Scientist: The target is the bacterial nucleotide binding protein PINc: MKVVLDTNVLVSGLLKAFSSAGTIVRMISAGSLTVVYDARIISEYRDVLHRPKFGFKPSEVEALLAQIKAEGITANVQPLQFALPDKDDEPFLEASLAEKAILVTGNKKHYTIPTNLNIQILSPSEFLNLWQRENN

The starting design is a 66-residue minibinder: MTEEERRILGDEFYDIVELFLKWDEESGGDPTKEQERILEEKWEEEFKRRAYYLEKAAEEAAKENQ

Where do they meet?

Colleague: The structures are modelled, so every binding effect here is a prediction, not a measurement. The binder's first helix lays F13, Y14, V17, F20 and L21 across a target surface that includes T23, M27, L128 and W131. Its second helix sets W43, F47 and R50 along the target helix bearing R26 and A30. Binder P31, E36 and L39 gather around the target's loop residue F18.

Scientist: Binder W43 rests against target T23 and R26. How would W43->D change engagement with the target?

Colleague: It is predicted to weaken engagement greatly. The variant cannot be placed reliably, but a short, charged aspartate probably cannot replace the broad ring covering those side chains.

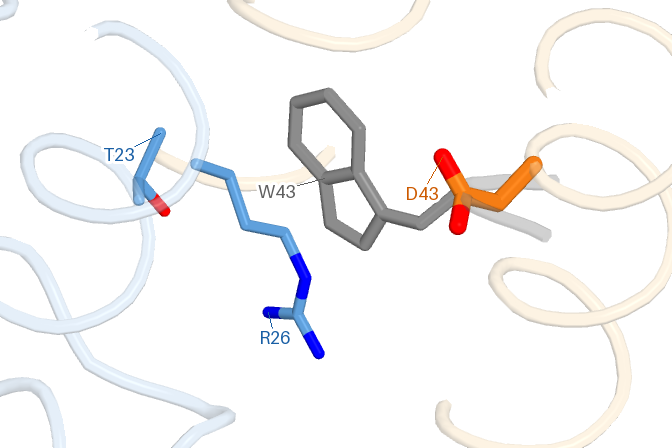
W43->D, laid onto the earlier pose, near target T23 and R26, with the old side chain gray, the new one orange and target residues blue. The close-ups each come from a single predicted structure, whose polar contacts are dashed; the text counts only contacts that most of the models share.

Scientist: Binder D24, in the first helix, grazes target F18 and S20. Does the D24->V variant bind more tightly than the running best?

Colleague: No, less tightly, by prediction. Its placement is uncertain. Valine's branched side chain suits helices poorly, which may contribute.

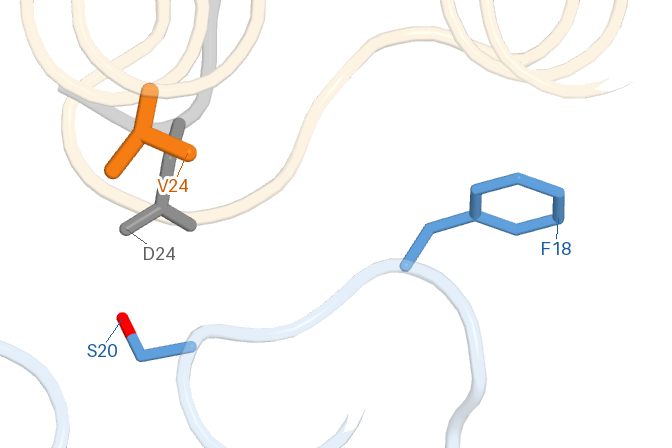
D24->V beside target F18 and S20.

Scientist: Binder R50 leans on target A30 and hydrogen-bonds to its backbone. Is R50->L likely to make the binder stickier?

Colleague: No, it is expected to be less sticky. No dependable pose emerges, but leucine's side chain cannot donate that hydrogen bond, a plausible cost.

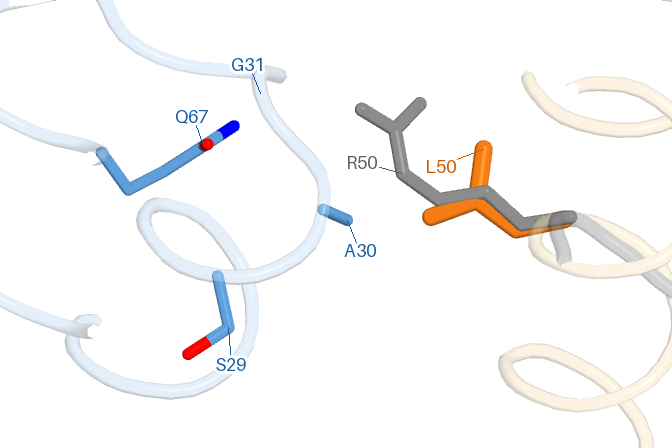
R50->L near target S29, A30, G31 and Q67.

Scientist: Back at binder D24, with its faint contact to target F18 and S20, how would D24->P change engagement?

Colleague: Predicted engagement falls sharply. The contacts are unresolved, though proline lacks the backbone hydrogen a helix needs and may distort this one.

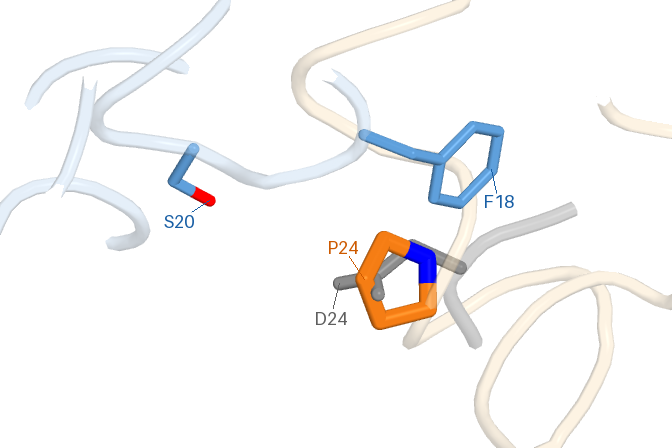
D24->P, laid onto the earlier pose, near target F18 and S20.

Scientist: Does D24->K, at that same lightly touching position, give tighter binding?

Colleague: No, computed binding is far weaker, with no trustworthy pose. Lysine suits helices, so helix disruption alone seems insufficient. Each replacement removes aspartate's negative charge, which may matter, but its sparse contacts don't explain the sensitivity.

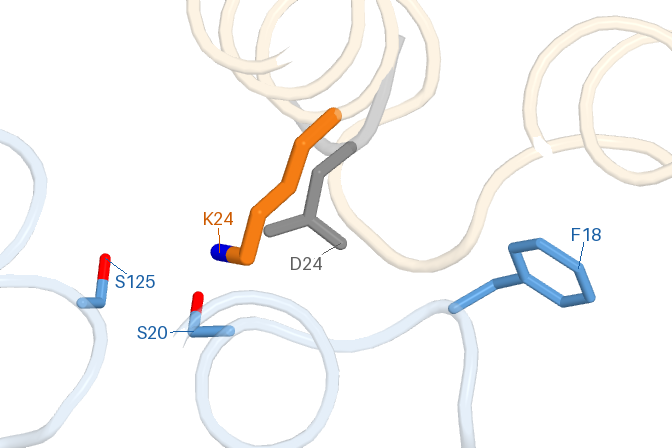
D24->K near target F18, S20 and S125.

Scientist: Binder F20 nestles against target F18, S19, S20 and L128. Is F20->N likely to make the binder stickier?

Colleague: No, it is predicted to be much less sticky. Where it would sit is unclear; small, polar asparagine presumably cannot fill the ring's place between loop and helix.

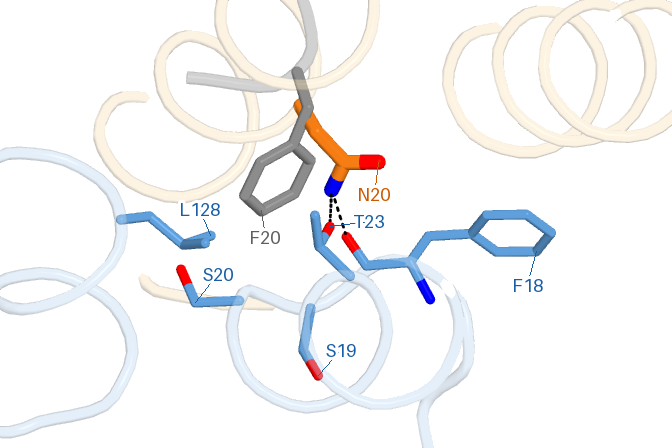
F20->N among target F18, S19, S20, T23 and L128.

Scientist: Binder E18, in the first helix, only brushes target Q132. How would E18->S change engagement?

Colleague: It greatly strengthens predicted engagement, and this variant becomes the running best. Binder S18 hydrogen-bonds to target Q132. Its short hydroxyl side chain may meet the amide more comfortably than a long, charged glutamate does.

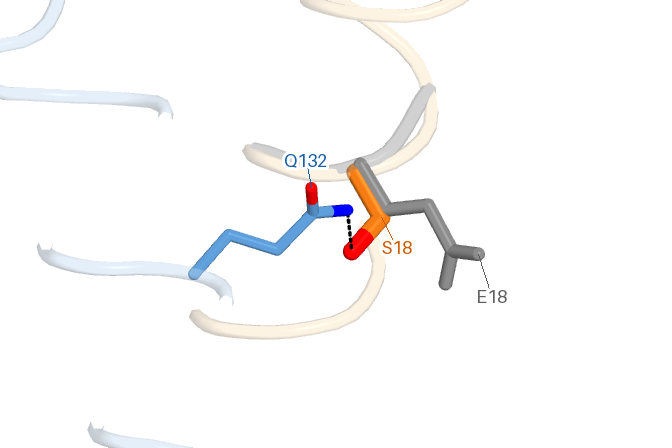
E18->S beside target Q132.

Scientist: With S18 carried forward, take binder F20 again, between the target's loop and L128. Does F20->S bind more tightly than the running best?

Colleague: No, less tightly in the model. The serine touches target T23 but gives up the ring's contacts. Elsewhere, binder L21 reaches target S125, binder D24 meets target S19, and binder F13 trades target R26 for S32. These shifts apparently cannot make up for the missing ring.

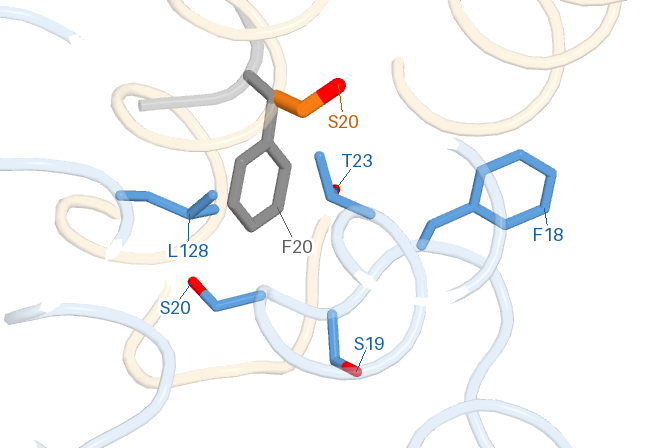
F20->S among target F18, S19, S20, T23 and L128.

Scientist: Binder R50 holds the backbone of target A30. Is R50->Y likely to make the binder stickier?

Colleague: No, the prediction is less sticky. Tyrosine lies against target A30 and G31 and hydrogen-bonds to Q67 and E71. However, the backbone bond disappears, and among other shifts binder V17 loses target T23. Leucine cannot make that bond either, suggesting arginine's hold matters more than added contacts.

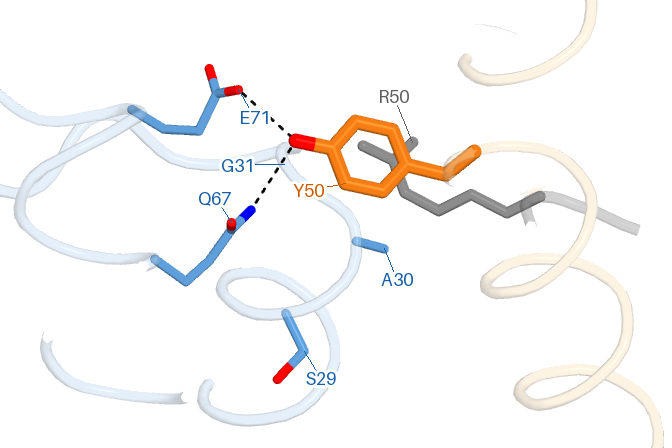
R50->Y near target S29, A30, G31, Q67 and E71.

Scientist: How would F20->Y change engagement, where the binder's ring meets target F18, S19, S20 and L128?

Colleague: It leaves predicted engagement about unchanged, so F20 stays. Tyrosine loses target F18, keeps the others and hydrogen-bonds to target S20's side chain and backbone. Set beside asparagine and serine, it suggests that the ring is what counts.

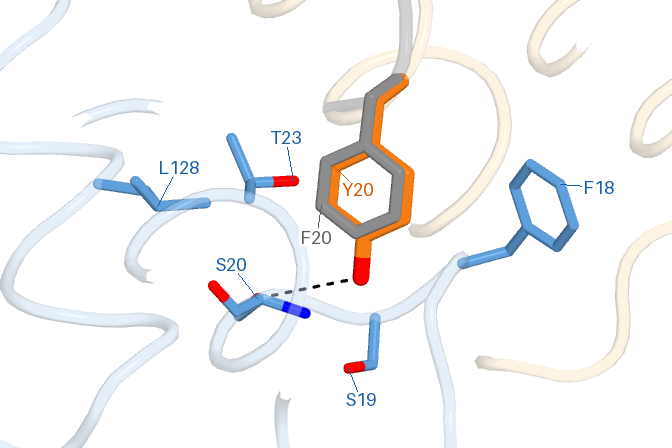
F20->Y among target F18, S19, S20, T23 and L128.

Scientist: Binder E36, in the second helix, lies against target F18. Does the E36->V variant bind more tightly?

Colleague: No, about as tightly by prediction, and E36 remains. Valine touches the same target ring, so a little hydrocarbon seems to serve with or without a charge.

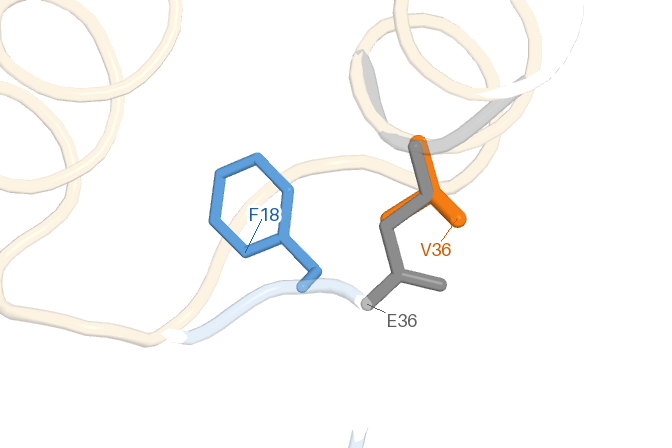
E36->V beside target F18.

Scientist: Binder F47 covers target R26, S29 and A30. Is F47->E likely to make the binder stickier?

Colleague: No, expected stickiness is about the same, and F47 is kept. Glutamate only skims target R26, and binder F13 loses that residue too. The contacts don't explain why this costs so little.

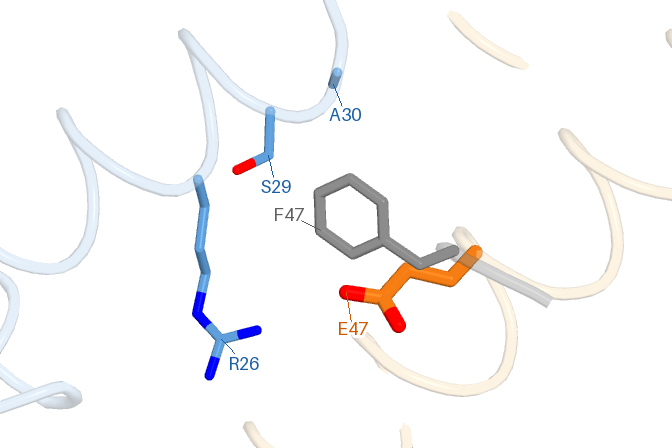
F47->E near target R26, S29 and A30.

Scientist: Binder F13 presses against target R26, M27, A30 and W131. How would F13->V change engagement?

Colleague: Modelled engagement becomes much stronger, and V13 joins S18 in the running best. Valine touches only target W131. Meanwhile, binder F20 takes over target T23 from binder V17, binder W43 reaches target M27, and binder R50 forms a salt bridge with target E71. The smaller side chain may let both helices settle better.

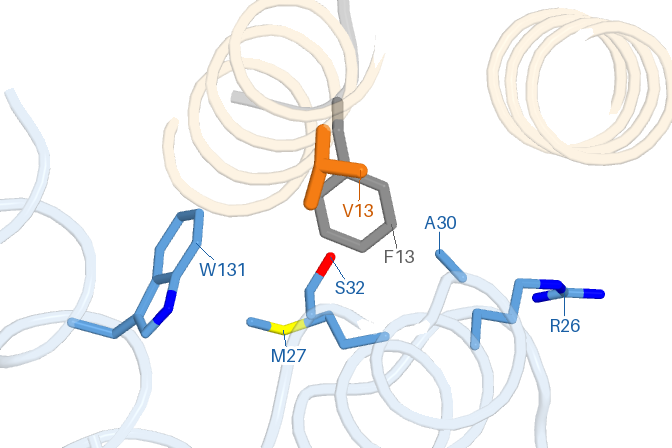
F13->V among target R26, M27, A30, S32 and W131.

Scientist: Binder L39, in the second helix, touches target F18. Does the L39->M variant bind more tightly than the new running best?

Colleague: No, computed binding is similar, so L39 stays. Methionine keeps the contact, binder W23 also meets target F18, and binder G29 gains a backbone hydrogen bond to target K16. Either hydrophobic side chain seems adequate.

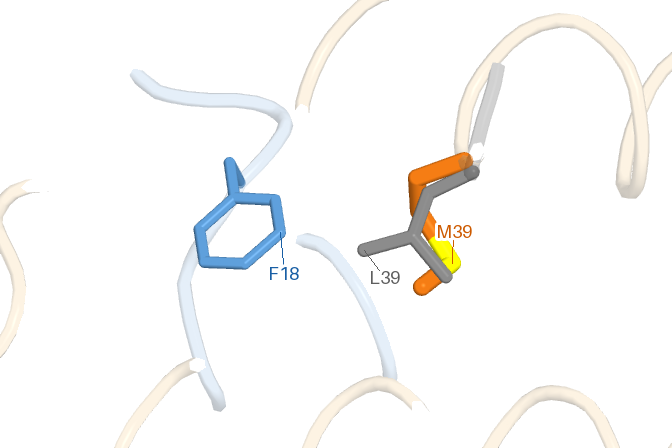
L39->M beside target F18.

Scientist: Binder E36 also adjoins target F18. Is E36->A likely to make the binder stickier?

Colleague: No, predicted stickiness hardly changes, and the edit is not kept. Alanine scarcely reaches the ring. Together with valine, this suggests the position contributes little.

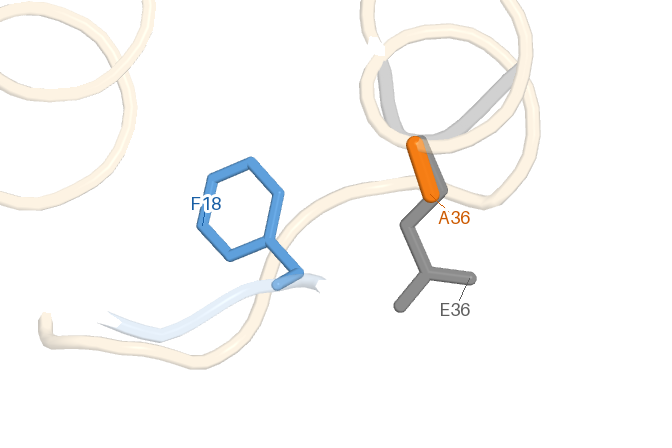
E36->A beside target F18.

Scientist: Binder L21, in the first helix, sits against target L128, N129 and Q132. How would L21->Y change engagement?

Colleague: It is predicted to weaken engagement, so L21 stays. Tyrosine exchanges that packing for a hydrogen bond to target N129. Binder Y14 gains a hydrogen bond to target N136, while binder F20 loses target T23. The larger ring probably fits this helix surface less snugly than leucine.

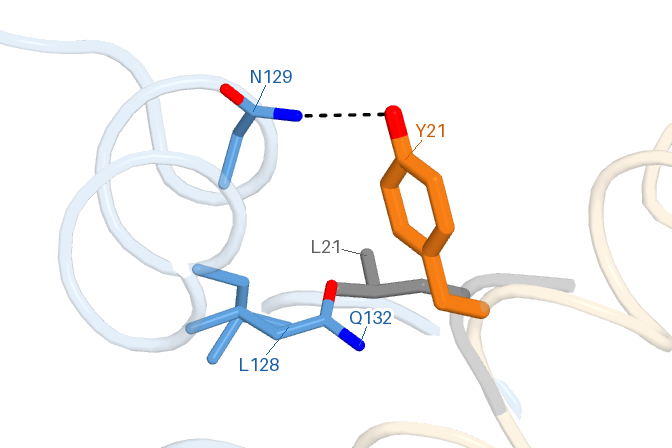
L21->Y near target L128, N129 and Q132.

Scientist: Which design ranks best overall?

Colleague: The one carrying E18->S and F13->V, which has a confidently modelled interface and is predicted to bind far better than the start: MTEEERRILGDEVYDIVSLFLKWDEESGGDPTKEQERILEEKWEEEFKRRAYYLEKAAEEAAKENQ

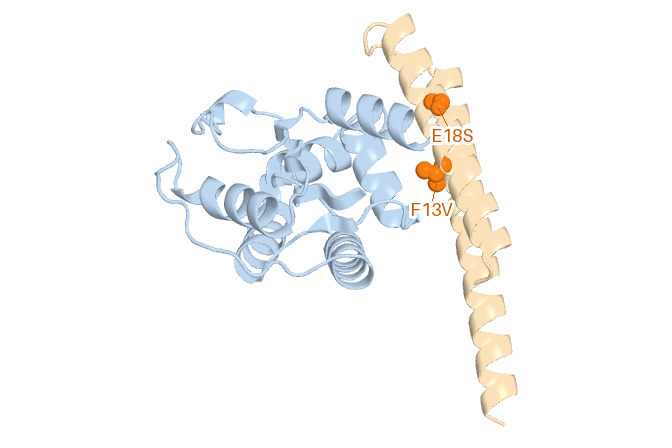
The whole final complex, with the target pale blue, the binder pale orange and the side chains from E18->S and F13->V as orange spheres.

Scientist: What does this target want from a binder?

Colleague: The predictions favor a hydrophobic face with carefully sized side chains. On the binder's first helix, that means compact V13 against target W131, an aromatic ring at position 20 between the target's loop and L128, and leucine at 21. Binder Y14 and V17 also meet target W131, though no trial tests them. On the second helix, they favor broad W43 over target R26 and M27.

Around that face, they favor a small hydrogen-bonding serine at binder position 18 for target Q132, and arginine at 50 for the target's A30 backbone and E71. Binder D24 is worth keeping, although the reason is unclear. Binder positions 36, 39 and 47 tolerate the replacements tried, without benefit.

The binder edits to avoid are small polar residues at 20, aspartate at 43, tyrosine at 21, leucine or tyrosine at 50, and valine, proline or lysine at 24. Extra hydrogen bonds alone do not ensure better predicted binding, particularly when they displace contacts that already fit.